The surface covered by this nanobody lay on a bacterial P-II family nitrogen regulator. It was formed mainly by two helices and the loops and strand beside them, and mixed hydrophobic side chains with polar and charged ones.

Target sequence: MPLTQRKLVTIIAESALESLLVRDLKRLGVSGYTVADVRGEGARGKRKGDWDQNRTICLTSICQSPLAHAILDHLAATYFEDYAIVAYLSDVDVHRANKF

Starting nanobody: QVQLVESGGGLVQPGRSLRLSCAASGYNIDGILLAWYRQAPGKQRELVASIATPSNIRYADSVKGRFTISRDNGKNTVYLQMNSLKPEDTAVYYCNVGDSDYWGQGTQVTVSS

All structures and binding outcomes here are computational predictions, not experimental measurements. Residues are numbered sequentially along each chain, not by an antibody scheme. Each mutant was built on the current lead and compared with it, beginning with the starting nanobody.

## Mutant 1: A52V and N56S

Two CDR2 replacements added branched bulk at binder position 52 and shortened the polar side chain at 56. The model could not place the starting design reliably, so neither original residue had known partners. The mutant ranked lower and was dropped. Its placement was also uncertain, leaving no contacts to explain the result.

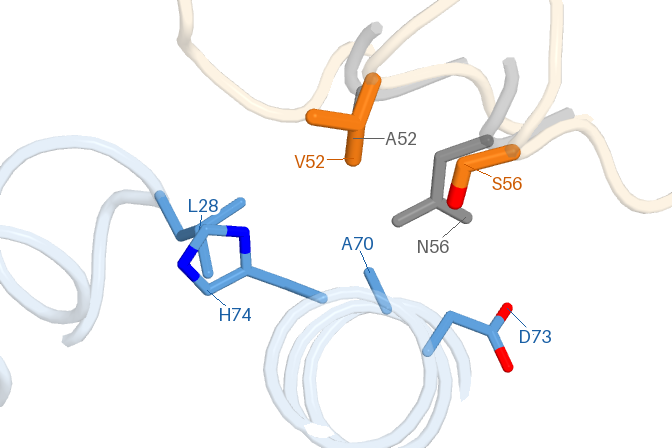
A52V and N56S are shown with target L28, A70, D73 and H74, with old side chains gray, new ones orange and target residues blue. Here and below, any dashes link polar atoms that lie close in one sampled model; the discussion ignores those that don't recur across predictions.

## Mutant 2: A52K and S100G

A52K put a long, positive side chain into CDR2, while S100G removed a hydroxyl-bearing one from CDR3. The original contacts were unknown. The pair was predicted to be damaging and was discarded. Without a dependable complex, the added charge could not be judged apart from the added flexibility.

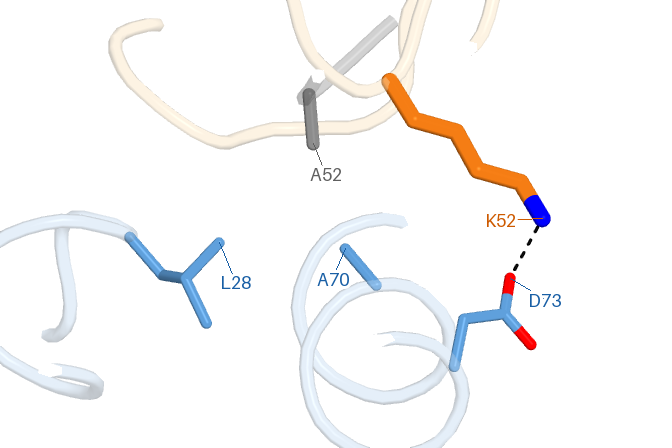
A52K is shown with target L28, A70 and D73.

## Mutant 3: I32R and L33Y

Adjacent aliphatic residues in CDR1, with no established partners, became arginine and tyrosine. This mutant ranked below the current lead and was set aside. Its binding mode stayed unresolved. Both replacements made the loop more polar, but either could have been responsible.

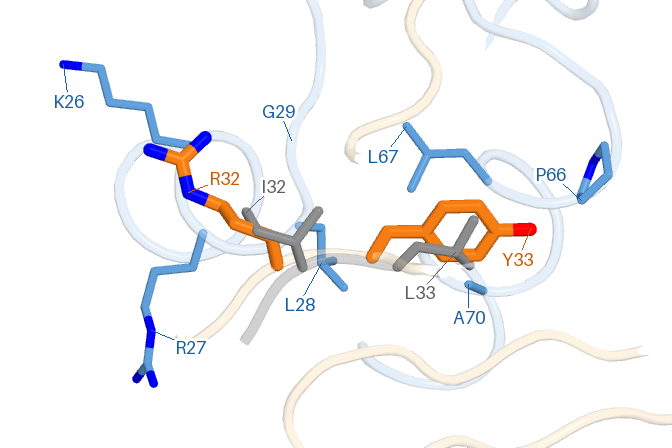
I32R and L33Y are shown with target K26, R27, L28, G29, P66, L67 and A70.

## Mutant 4: N28T

Binder N28 in CDR1, whose contacts were undetermined, became threonine, another small polar residue. The replacement was predicted to be tolerated, ranking about level with the current lead, and was not adopted. T28 made no consistent contact with the target, which probably explained the indifference.

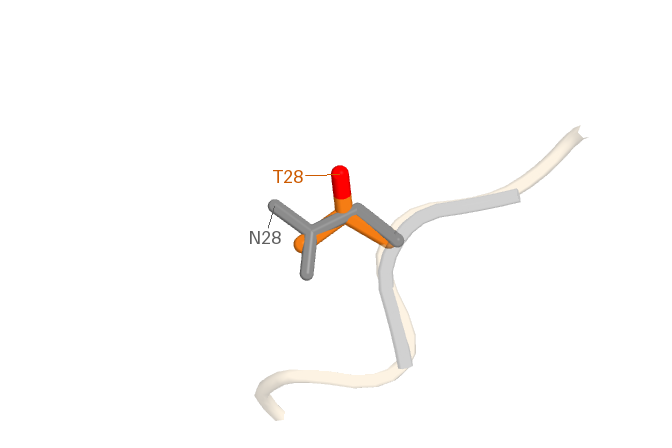
N28T is shown with no target residue near enough to draw.

## Mutant 5: G98V

Valine replaced binder G98, a CDR3 residue with no assignable partners in the starting design. The model ranked the mutant lower, and glycine stayed. No credible docking emerged. Valine restricts the backbone and takes up more room, so either stiffness or crowding might have mattered.

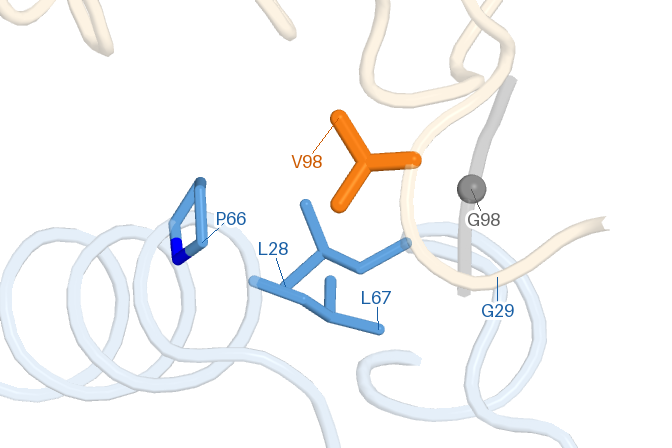
G98V is shown with target L28, G29, P66 and L67.

## Mutant 6: G31S and D99G

CDR1 gained a small hydroxyl side chain through G31S, and CDR3 lost a carboxylate through D99G. What the old residues touched was unknown. Together the replacements were predicted to be damaging, and neither was kept. The complex was too uncertain to supply a reason.

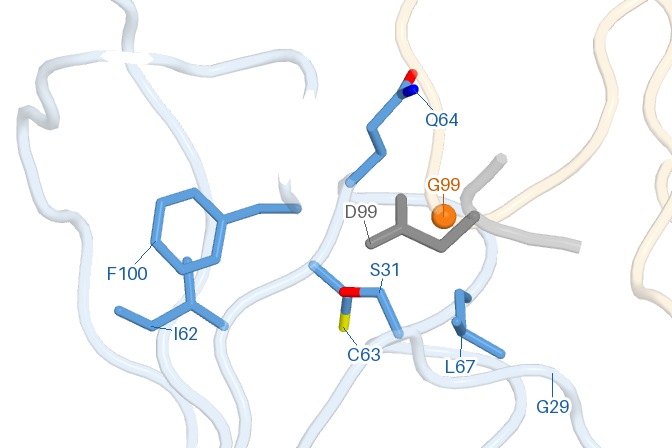
D99G is shown with target G29, S31, I62, C63, Q64, L67 and F100.

## Mutant 7: N96H and G98Y

These replacements introduced rings near the start of CDR3, at positions whose partners were undefined. A lower ranking followed, leaving the current lead unchanged. The mutant could not be positioned reliably. As with G98V, bulk at 98 may have been unwelcome, although the histidine confounded that reading.

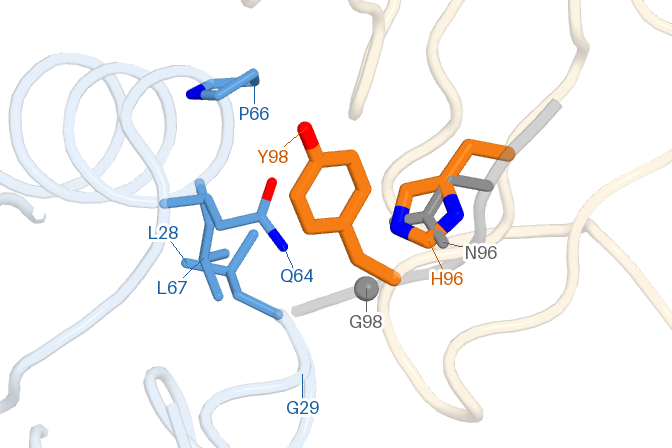
N96H and G98Y are shown with target L28, G29, Q64, P66 and L67.

## Mutant 8: D99G

Binder D99, still without known contacts, was now changed to glycine alone. The mutant ranked lower, so aspartate was retained. No trustworthy contacts emerged, but the result suggested that this side chain supported the loop or its binding. D99G could therefore have accounted for the decline in mutant 6.

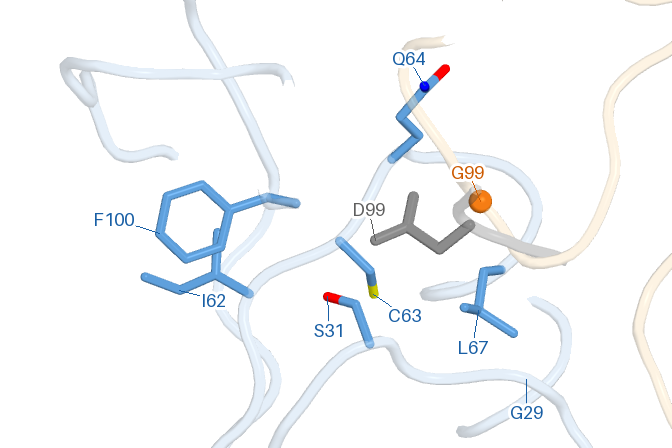
D99G alone is shown with target G29, S31, I62, C63, Q64, L67 and F100.

## Mutant 9: G98P and S100N

In CDR3, proline replaced glycine and asparagine replaced serine, neither original having defined partners. The combination was predicted to be damaging and went no further. Its placement was doubtful. Proline may have excluded a loop shape available to glycine, but its effect was not isolated.

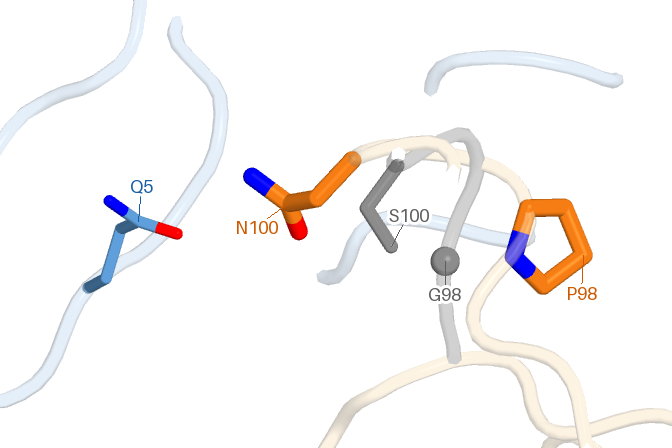
G98P and S100N are shown with target Q5, with the old binder laid onto the new pose.

## Mutant 10: L33M and S50D

L33M made a hydrophobic CDR1 side chain more flexible, and S50D added negative charge at the start of CDR2. The earlier contacts were again unknown. The current lead was kept because the mutant ranked lower. With no settled binding mode, the cause remained open.

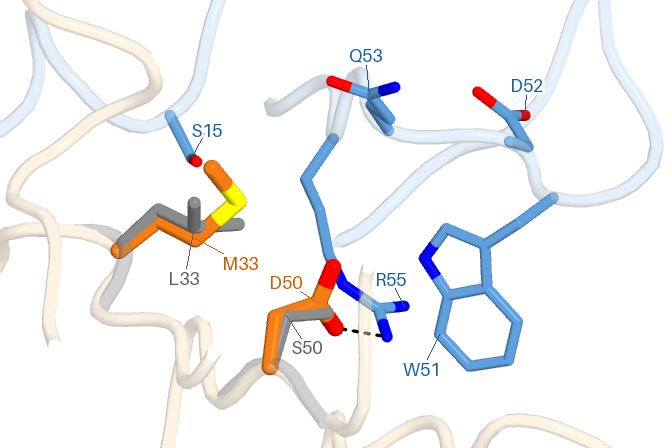
L33M and S50D are shown with target S15, W51, D52, Q53 and R55, with the old binder laid onto the new pose.

## Mutant 11: L33F

Binder L33 in CDR1, its partners still unresolved, became phenylalanine. This replacement was predicted to be advantageous, and the mutant became the current lead. The model now placed the nanobody with F33 against target L28, P66, L67 and A70, and with a main-chain hydrogen bond between F33 and target L28.

The flat, nonpolar ring probably filled this hydrophobic patch between the helices better than leucine. Tyrosine and methionine had been tried here only alongside other replacements, so their own fit remained uncertain.

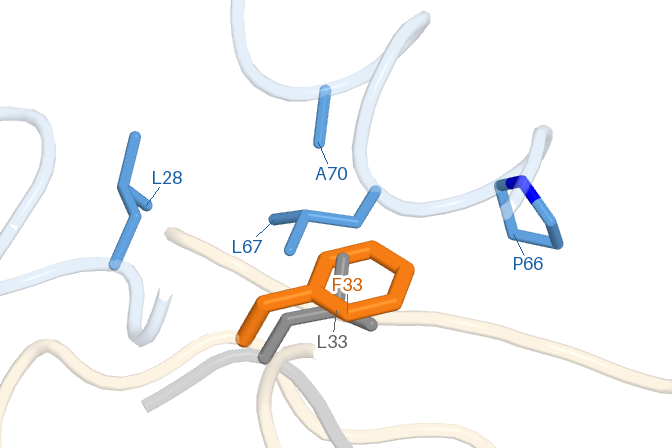
L33F is shown with target L28, P66, L67 and A70.

## Mutant 12: I32V and T53S

Each replacement trimmed one carbon from a side chain. Binder I32 in CDR1 had rested against target G29, while T53 in CDR2 had no persistent partner. The mutant ranked higher and took over as the current lead. V32 only grazed target R27 and L28, and S53 remained free of lasting contact. A smaller neighbor might have helped F33 settle, but the contacts did not explain the gain or assign it to either replacement.

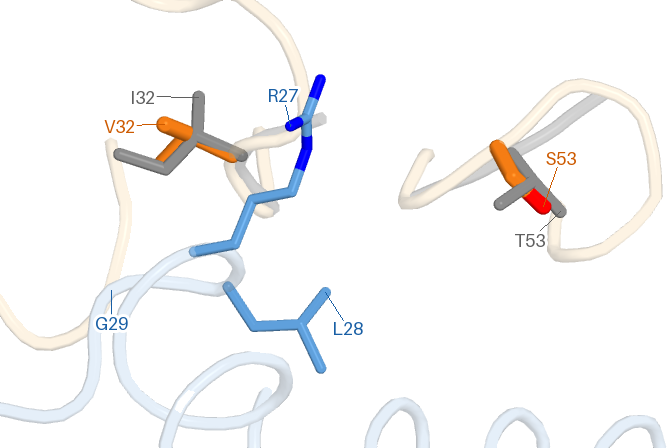
I32V and T53S are shown with target R27, L28 and G29.

## Mutant 13: G31K and L34V

Both replacements fell in CDR1, where G31 had brushed target R27 and L28, and L34 had made no regular target contact. The pair was predicted to be advantageous and was carried forward. V34 likewise lacked a partner, while K31 sat near the similarly positive target R27. Elsewhere, binder D30 lost its salt bridge to R27, and binder N56 came to lie against target A70.

The charge changes looked unfavorable, so they did not explain the outcome. A small shift in seating, suggested by the N56 contact, may have outweighed them. Neither replacement could be credited alone.

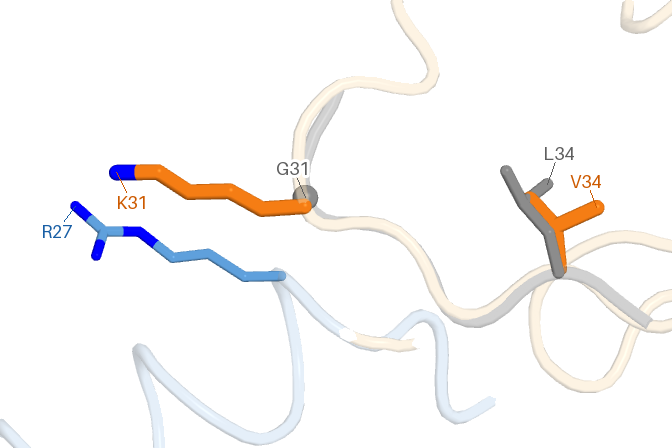
G31K and L34V are shown with target R27.

## Mutant 14: R58G and G98T

Binder R58 in CDR2 had lain against target H69 and formed a salt bridge with target D73. G98 in CDR3 had lightly contacted target L28, G29 and L67. With glycine and threonine in their places, the mutant ranked far lower and was rejected. The model could no longer dock it reliably. Losing the charge pair and crowding position 98 were both plausible causes.

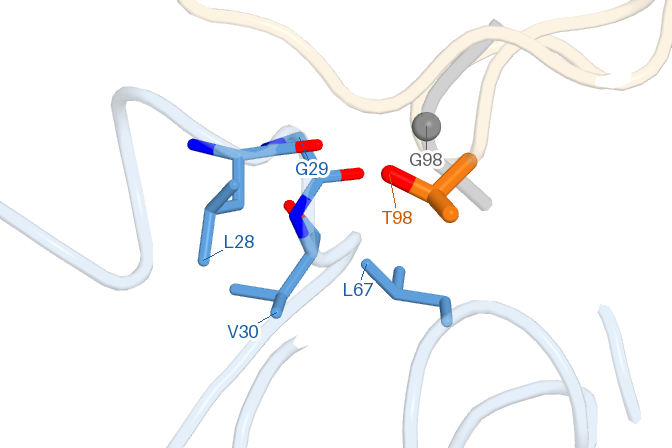
G98T is shown with target L28, G29, V30 and L67, with the mutant laid onto the earlier design's pose.

## Mutant 15: S100R

Arginine replaced binder S100 in CDR3, which had made only glancing contact with target Q64. The replacement was predicted to be severely damaging and was not kept. The defined binding mode disappeared, a larger effect than so slight a contact explained. Glycine and asparagine here had also appeared in lower-ranking pairs, so serine may have helped shape the loop.

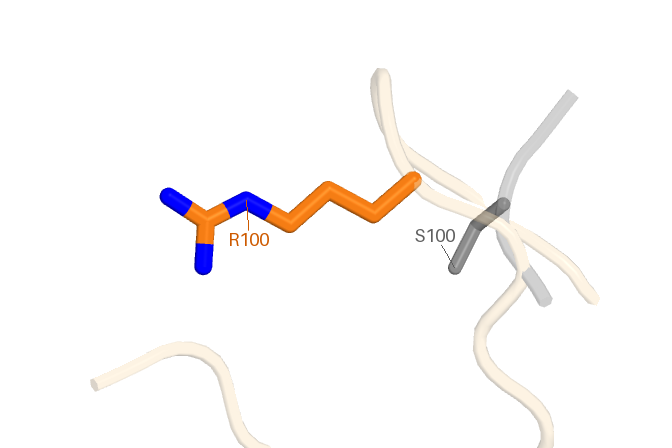
S100R is shown with the mutant laid onto the earlier design's pose and no target residue near enough to draw.

## Mutant 16: F33W and R58Y

F33W enlarged the ring seated on target L28, P66, L67 and A70. R58Y exchanged the binder's partner for target H69 and D73 for a neutral aromatic residue. The mutant ranked far below the current lead, which stood. No reliable complex remained. Tryptophan may have been too large, and tyrosine could not reproduce the salt bridge, but the two effects were inseparable.

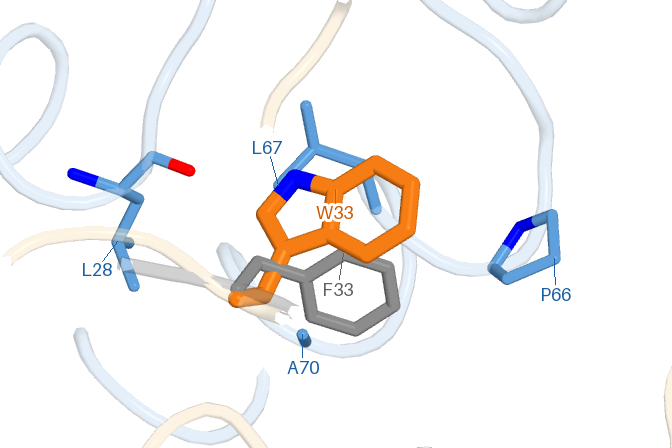
F33W is shown with target L28, P66, L67 and A70, with the mutant laid onto the earlier design's pose.

## The design and its target

Mutant 13 was the best overall, carrying G31K, I32V, L33F, L34V and T53S. It ranked far higher than the start, with moderate confidence in its predicted interface.

Final nanobody: QVQLVESGGGLVQPGRSLRLSCAASGYNIDKVFVAWYRQAPGKQRELVASIASPSNIRYADSVKGRFTISRDNGKNTVYLQMNSLKPEDTAVYYCNVGDSDYWGQGTQVTVSS

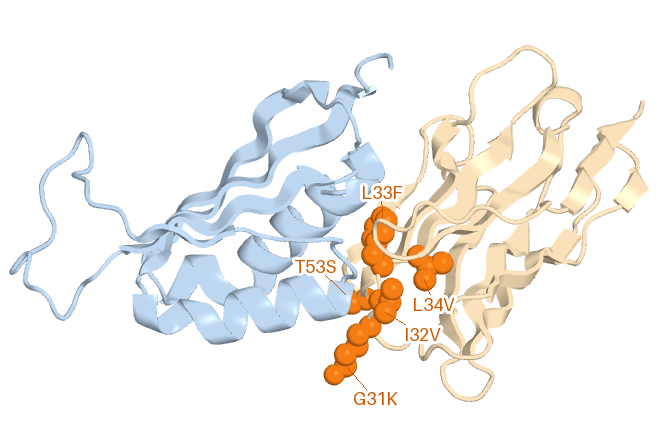
The final complex is shown with the target pale blue, the binder pale orange and the side chains that differ from the start as orange spheres.

The predictions favored a hydrophobic center, with binder F33 covering target L28, P66, L67 and A70, and framework Y37 and L47 also meeting target P66. On the CDR2 side, N56 lay against target A70 and hydrogen-bonded to its backbone, while positive R58 met target H69 and paired with D73.

In CDR3, binder D99 hydrogen-bonded to target S31 and the backbone of Q64, made a main-chain bond with G29, and rested against C63 and L67. Binder D101 contacted target N98. Valine at binder positions 32 and 34, serine at 53 and lysine at 31 were favored only within pairs, and K31 faced a like charge.

Overall, the predictions favored phenylalanine at binder position 33, aspartate at 99, glycine at 98 and serine at 100. They argued against added bulk at 98, stripping the side chain from 99, and arginine at 100. They also favored keeping arginine at 58 and avoiding tryptophan at 33, although that evidence came only from paired replacements.